User: What chemical problem does this site on a bacterial ParE-like toxin domain-containing protein pose for an antibody Fv?

Target: MKSSVTKTFRKRLSELPKSIQEQAVKAYALWKKDPYHPSLQFKRVSQRQPIYSARVTISYRVLGLLESNHIYWYWIGTHDEYDELLKRM

Starting Fv: VH: EVKLEESGGGLVQPGGSMKLSCAASGFTFSNAEMDWVRQSPEKGLEWVAEILIKLLSYATNYAESVKGRFTISRDDSRSVVYLQMNNLKPEDTGIYYCTGNEFGYWGQGTTLTVSS VL: DIVLTQSPASLAVSLGQRATISCRASESVSDLFESPLNWFQQKAGQPPKFLIYAASNLQSGVPARFSGSGSGTDFSLIIHPVEEDDTAVYFCQQDYTEHDTFGGGTKLEIK

Co-folded model of the target and the binder:
Amino acid sequence: MKSSVTKTFRKRLSELPKSIQEQAVKAYALWKKDPYHPSLQFKRVSQRQPIYSARVTISYRVLGLLESNHIYWYWIGTHDEYDELLKRM
Amino acid sequence: EVKLEESGGGLVQPGGSMKLSCAASGFTFSNAEMDWVRQSPEKGLEWVAEILIKLLSYATNYAESVKGRFTISRDDSRSVVYLQMNNLKPEDTGIYYCTGNEFGYWGQGTTLTVSS
Amino acid sequence: DIVLTQSPASLAVSLGQRATISCRASESVSDLFESPLNWFQQKAGQPPKFLIYAASNLQSGVPARFSGSGSGTDFSLIIHPVEEDDTAVYFCQQDYTEHDTFGGGTKLEIK
């Protein structure tokens, strides 16, 4: 499964603490090697849309969109922000 | 099959207005960020505008050369993206491409000529 | 905005040989994950076609004779072996900043 990050993701990430930025890099490297590693909790989170989530830390989540066997990581935020986005899906 | 089809180009006088449309099919339009890119012999390929998805509040961004004159918009129910162009200048002349999914999908382009 | 300077402006390469196209960025194109420097092919009368994303990754359906390399400010597109169908203009593009920019293009002709 191919993937890339969007410029929107990069902008959001740059506004987060450096420690979270470093953990996001580690999570992405792990996802590329083993996307179903238990620590990532990589899963589809919408029945109607091909939206996937993964865990960066206990407090931070990322969202990706699947198109043509390629995941575009477009969002990163706190678990509270993530929960609010999922309710509106 | 993915298809993007631009329309609405033509000849217009400086200071005039034109609205471009791009009809999309073959992918989930509402999940794709959409862009306009133009091409001219003098400037080559030049990004013009982007519009994000609903989850990102349909946020927009513009090249400095068109900011304040151009407005990108989208209608997810019809799978169409638009570019409203006002106060057109000869420098805006070129082929306008609709592109989406992080530049993975491109239309054939529609030509805009701004000339007296 | 990040200026992308391509070289050469044009080149002619014999069938089966190697074509190398350079793209230099005015400032580093590198985030924490990758270098968001992309390559596109444009044949006469057609829109651009996406070839390579994040400096070195092939888009689906792109032949393995295309490859990309580089990081920071210096990037290359390599076509080996060159085939007749490769006659086109090649563009680099950066997706690092909010304002995407493209290189000026490199015209490749097959001798």
């Amino acid at each position: 499964m191919k993937s890339s990050v969007t410029k929107t993701f990069r902008k959001r990430l740059s506004e987060l603490p450096k420690s979270i930025q470093e953990q996001a890099v580690k999570a992405y490297a792990l996802w590329k090697k083993d996307p179903y590693h238990p620590s990532l909790q990589f899963k589809r989170v919408s029945q109607r849309q091909p939206i996937y989530s993964a865990r960066v830390t206990i407090s931070y989540r990322v969202l990706g969109l699947l198109e043509s066997n390629h995941i575009y990581w477009y969002w990163i935020g706190t678990h509270d922000e993530y929960d609010e986005l999922l309710k509106r899906m | 099959e993915v298809k993007l089809e631009e329309s609405g180009g033509g000849l217009v006088q400086p200071g005039g207005s034109m609205k471009l449309s791009c009809a999309a099919s073959g992918f989930t339009f509402s999940n794709a960020e959409m862009d306009w890119v133009r091409q001219s012999p003098e400037k080559g390929l030049e990004w013009v505008a982007e519009i994000l998805i609903k989850l990102l509040s349909y946020a927009t961004n513009y090249a400095e050369s068109v900011k304040g004159r151009f407005t990108i918009s989208r209608d997810d129910s019809r799978s169409v993206v638009y570019l409203q162009m006002n106060n057109l200048k000869p420098e805006d002349t070129g082929i306008y491409y609709c592109t989406g999914n992080e530049f993975g999908y491109w239309g054939q382009g529609t030509t805009l000529t701004v000339s007296s | 905005d990040i200026v992308l300077t391509q070289s050469p402006a044009s080149l002619a390469v014999s069938l089966g040989q190697r074509a190398t196209i350079s793209c230099r960025a005015s400032e580093s194109v590198s985030d924490l994950f990758e270098s968001p420097l992309n390559w596109f092919q444009q044949k006469a009368g057609q829109p651009p076609k996406f070839l390579i994303y994040a400096a070195s990754n092939l888009q689906s359906g792109v032949p393995a004779r295309f490859s990309g390399s580089g990081s920071g400010t210096d990037f290359s597109l390599i076509i080996h072996p060159v085939e007749e169908d490769d006659t086109a203009v090649y563009f680099c593009q950066q997706d690092y900043t909010e304002h995407d920019t493209f290189g000026g293009g490199t015209k490749l002709e097959i001798k």

Expert: The site mixes charged and greasy surfaces. A target helix presents basic K7, R10 and K11, near a hydrophobic patch around F9, L13 and V25, while the strands display Y72, Y74 and acidic E67. A binder must cover the nonpolar parts without leaving buried charges unpaired.

Numbering is sequential along each chain. All structures and binding effects here are predictions from modelled interfaces, not measurements.

User: With the starting Fv as the parent, what does light T97Y do?

Expert: Predicted binding is essentially unchanged. Threonine and tyrosine both only graze target K7, so the ring finds little to do, although neighbouring light Y96 gains contact with target R10.

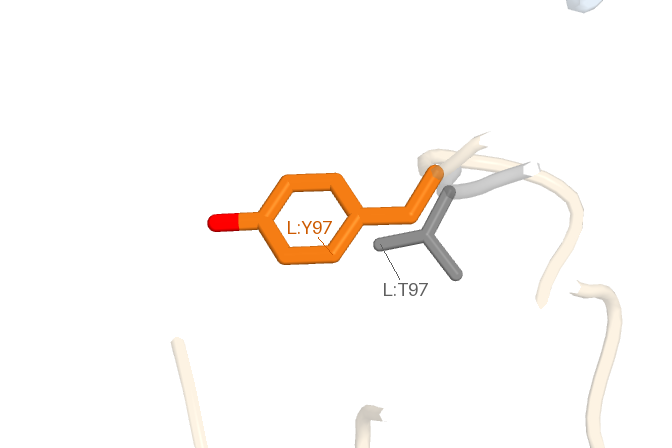
Light T97Y, with no target residue near enough to draw; close-ups show old side chains gray, new ones orange and target residues blue. Throughout, dashed lines are the polar contacts of just the one model drawn; the discussion ignores those that don't recur across predictions.

User: And light D31E?

Expert: No real change in binding is predicted. Either acid in this CDR-L1 position lies against target R10 and forms a salt bridge, so the extra methylene seems easily accommodated.

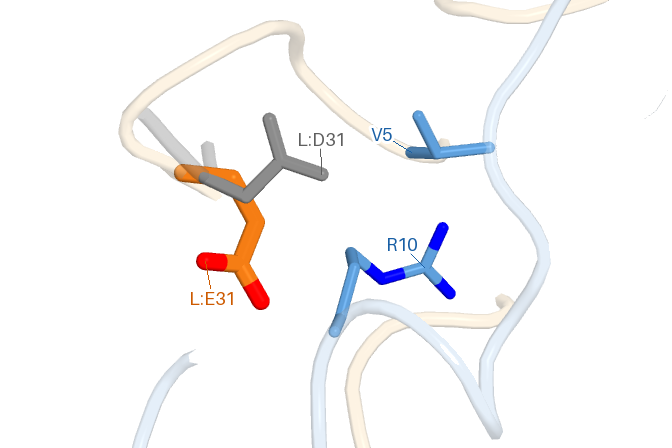
Light D31E with target V5 and R10.

User: What about heavy S30T with light Y53S?

Expert: The pair is predicted to weaken binding. Heavy 30 skims target Q49 either way, but light 53, a framework position, loses its packing against target S4 and H70. Heavy N101 and Y105 also lose contacts around target E67, while light E34 gains a salt bridge to R10. The missing ring is the likelier cause, though this mutant cannot isolate it.

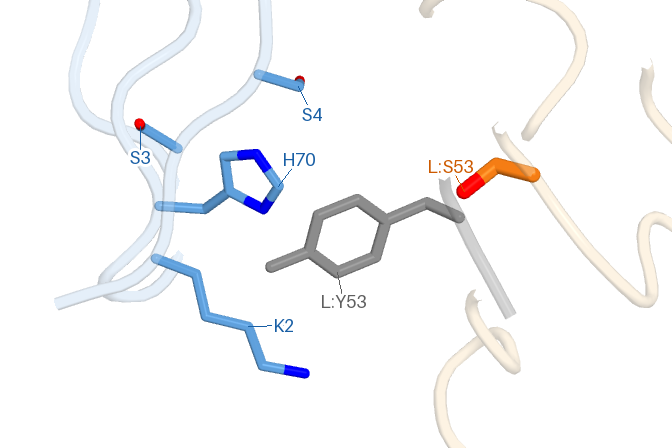
Light Y53S with target K2, S3, S4 and H70.

User: Suppose light D31E comes with light L32G?

Expert: Binding is predicted to stay about level. The glutamate now has no steady contact with target R10, and glycine hardly reaches target V25, which leucine packed against. Apparently neither contact is essential.

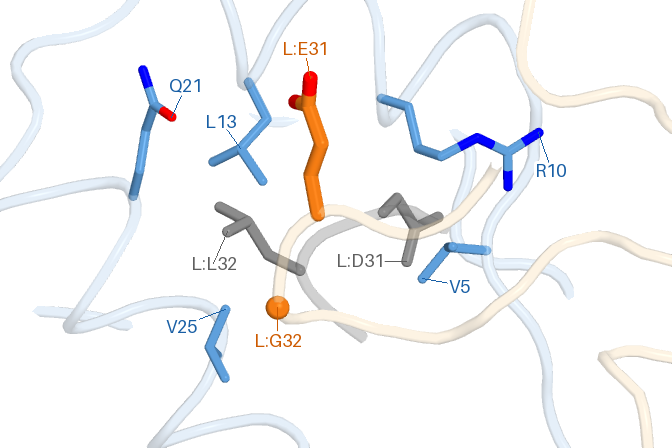
Light D31E and L32G with target R10, V25 and nearby residues.

User: How does heavy N31S fare?

Expert: It is predicted to strengthen binding and becomes the parent. Asparagine rested against target L65, whereas serine hydrogen-bonds to target Q49. Heavy S30 also bonds to Q49, heavy T28 meets target P50, and light D95 pairs with target K7. The smaller side chain may let CDR-H1 settle against the target loop.

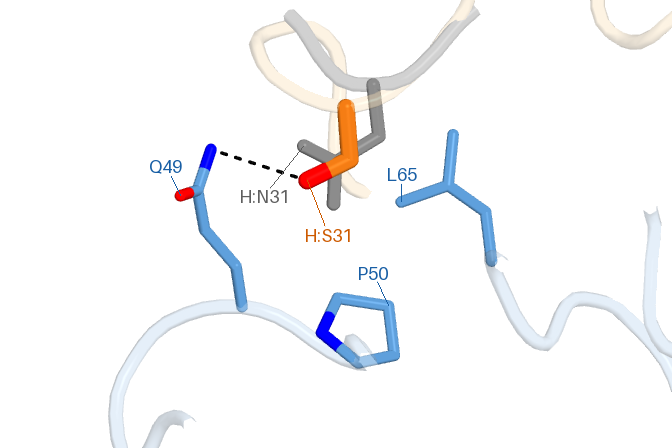
Heavy N31S with target Q49, P50 and L65.

User: On that parent, what does heavy F27N do?

Expert: A large weakening of binding is predicted. Phenylalanine only brushes target E67, and asparagine makes no steady contact. Elsewhere, heavy Y105 loses its bond to target S68, and light D95 and Y96 lose contacts with K7 and R10. The ring may support the shape of CDR-H1.

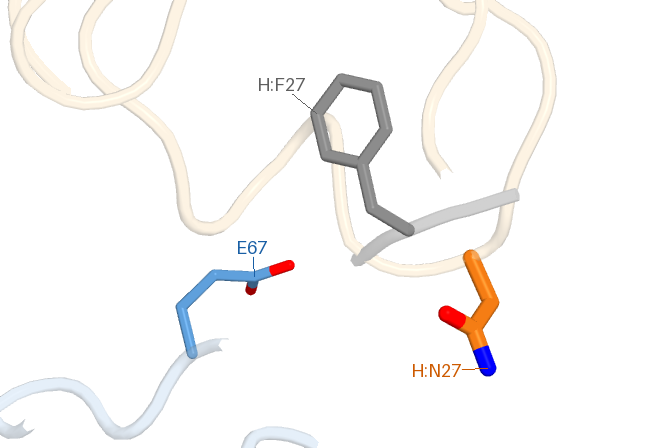
Heavy F27N with target E67.

User: And heavy F27R with heavy T28M?

Expert: Together they are predicted to weaken binding. Methionine keeps threonine's contact with target P50, but arginine finds no steady partner, even with E67 nearby. Light D95 again loses its salt bridge. This fits a structural role for heavy F27, though the methionine could contribute.

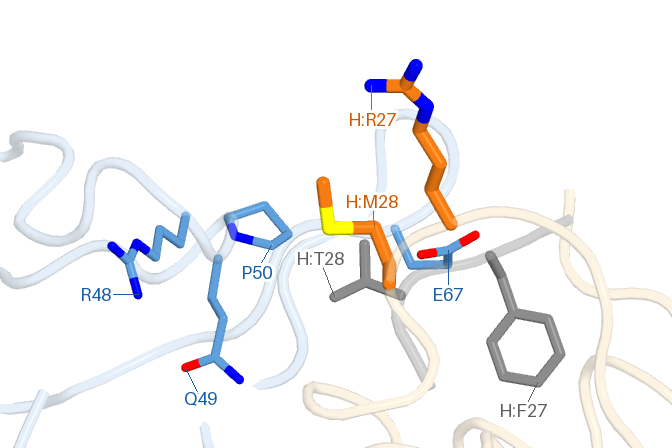
Heavy F27R and T28M with target R48, Q49, P50 and E67.

User: What happens with heavy Y105R?

Expert: This mutation is predicted to weaken binding sharply. The CDR-H3 tyrosine packs against target E67 and hydrogen-bonds to both E67 and S68. Arginine forms a salt bridge with E67 and still bonds to S68, but the packing goes, along with contacts at target P50, V5 and K7. Charge pairing seems a poor substitute for the ring's fit.

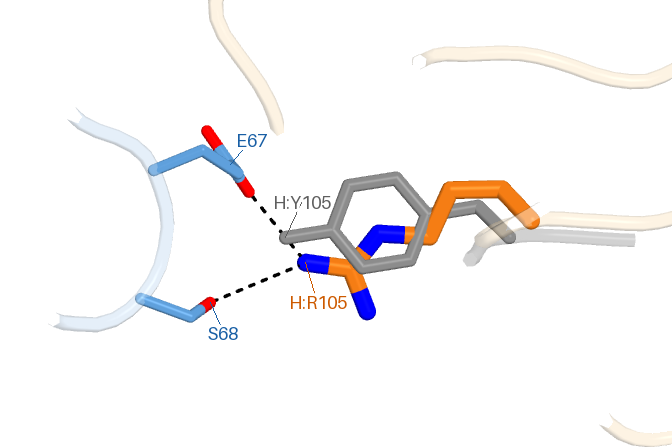
Heavy Y105R with target E67 and S68.

User: What about heavy S31Y with light L32Y?

Expert: The prediction is much weaker binding. Light 32 still touches target V25. Heavy 31 trades its hydrogen bond for packing against target Q49, I51 and L65, while heavy T28 and S30 lose their hold on P50 and Q49. Despite new polar contacts elsewhere, bulk may displace CDR-H1, although either tyrosine could be responsible.

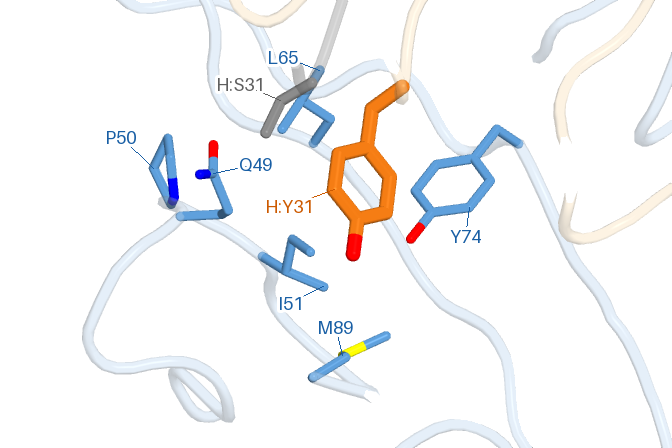
Heavy S31Y with target Q49, P50, I51 and L65.

User: And light Y53N with light S60E?

Expert: They are predicted to weaken binding greatly. In this parent, the tyrosine covers target K2, S4 and H70, while asparagine just grazes the last two. Glutamate loses serine's hydrogen bond to K2 without forming a salt bridge, and light E34 loses its bond to the target V5 backbone. Both mutations plausibly loosen the grip on this strand.

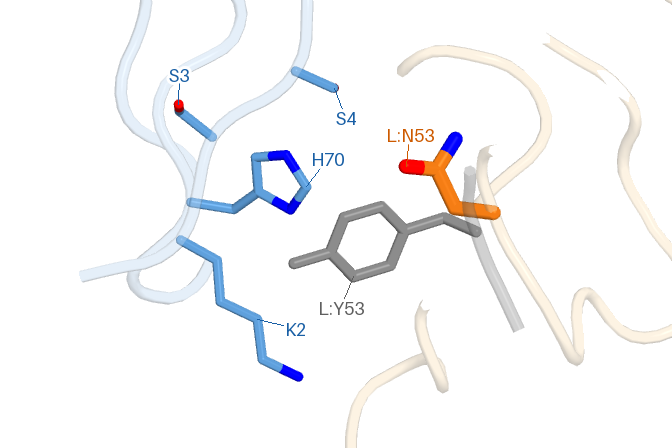
Light Y53N with target K2, S3, S4 and H70.

User: What does light Y96H do?

Expert: It leaves predicted binding much the same. Histidine scarcely reaches target R10, which tyrosine packed against, while heavy N101 gains a hydrogen bond to target Y72. The larger ring appears dispensable.

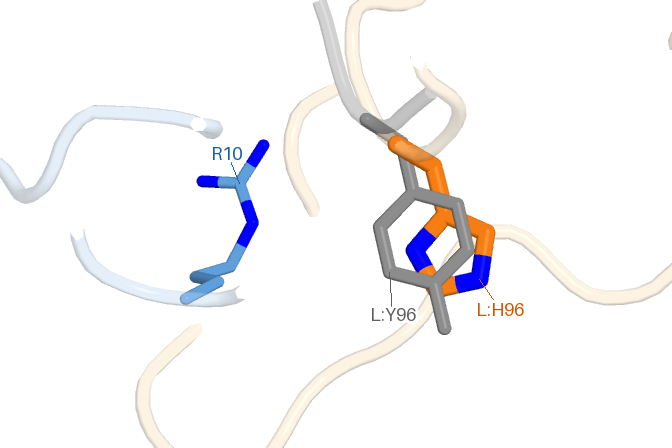
Light Y96H with target R10.

User: And light Y53M?

Expert: This alone is predicted to weaken binding severely. Methionine retains target S4 and H70 but loses K2. Light E34 also loses contacts with target S4 and the V5 backbone, and light F33 with A24. A flat, rigid tyrosine may brace CDR-L1 in a way that methionine, serine and asparagine cannot.

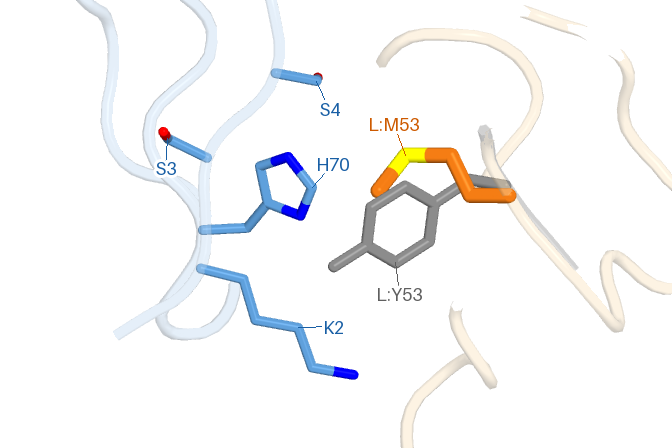
Light Y53M with target K2, S3, S4 and H70.

User: How about heavy T28Y with heavy E50F?

Expert: Binding is predicted to weaken substantially. Heavy 28 still meets target P50, but heavy 50 in CDR-H2 exchanges its salt bridge with target K7 for packing alone. Contacts shift elsewhere too, with gains at target R10 and K11 and losses at S68, S4 and V5. Depriving the lysine of an acid is a plausible cause, but is not tested separately.

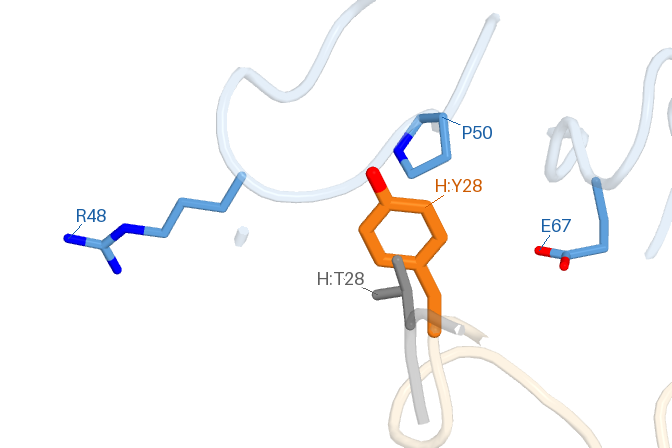
Heavy T28Y with target R48, P50 and E67.

User: What about heavy E102F with light D95T?

Expert: This mutant is predicted to strengthen binding and becomes the parent. In CDR-H3, glutamate lay against target Y72, and phenylalanine covers both Y72 and T6. Light 95 keeps its backbone hydrogen bond to target R10 but gives up the K7 salt bridge, and heavy S31 loses its hydrogen bond to Q49. A ring probably suits that uncharged surface better than a carboxylate, though the credit belongs to the pair.

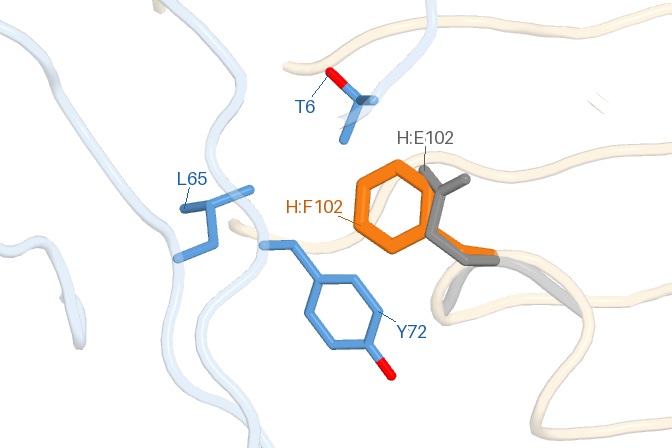
Heavy E102F with target T6, L65 and Y72.

User: And heavy S31A on this parent?

Expert: No appreciable shift in binding is predicted, so serine stays. Both residues simply rest against target Q49, suggesting that small size matters more here than the hydroxyl.

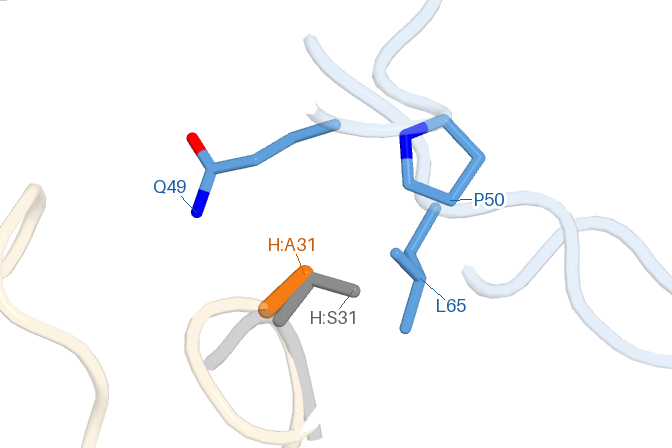
Heavy S31A with target Q49, P50 and L65.

User: Which design comes out best?

Expert: The one carrying heavy N31S, heavy E102F and light D95T, which is predicted to bind far more strongly than the starting Fv.

Final Fv: VH: EVKLEESGGGLVQPGGSMKLSCAASGFTFSSAEMDWVRQSPEKGLEWVAEILIKLLSYATNYAESVKGRFTISRDDSRSVVYLQMNNLKPEDTGIYYCTGNFFGYWGQGTTLTVSS VL: DIVLTQSPASLAVSLGQRATISCRASESVSDLFESPLNWFQQKAGQPPKFLIYAASNLQSGVPARFSGSGSGTDFSLIIHPVEEDDTAVYFCQQTYTEHDTFGGGTKLEIK

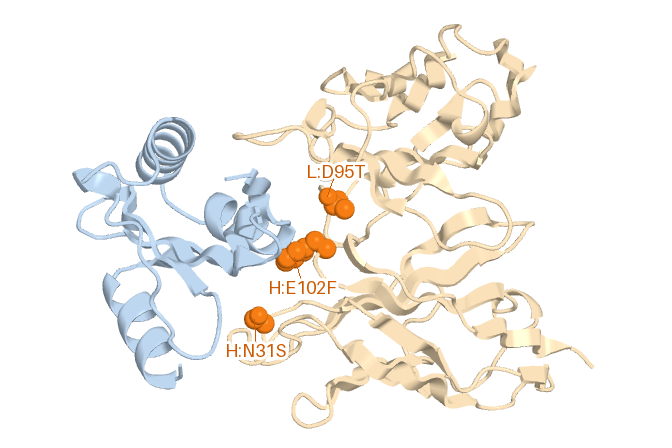
The final complex, with the target pale blue, the binder pale orange and side chains that differ from the start as orange spheres.

User: So what does this target want from a binder?

Expert: The predictions favor well-fitted rings: light Y53 over target K2, S4 and H70, heavy Y105 against E67 and S68, and probably heavy F102 on T6 and Y72. They also favor keeping heavy F27, and a small residue at heavy 31 beside target Q49.

Other modelled contacts persist but are not tested individually. Light F33 fills the target's hydrophobic patch, heavy I53, L55 and L56 cover target Y74, and acidic heavy E50, light D100 and light E98 pair with target K7 and K11.

Light 31, 32, 96 and 97 tolerate some change. The predictions argue against replacing the rings at light 53, heavy 27 or heavy 105, even for a possible salt bridge, and less certainly against bulk at heavy 31 or removing the acid at heavy 50.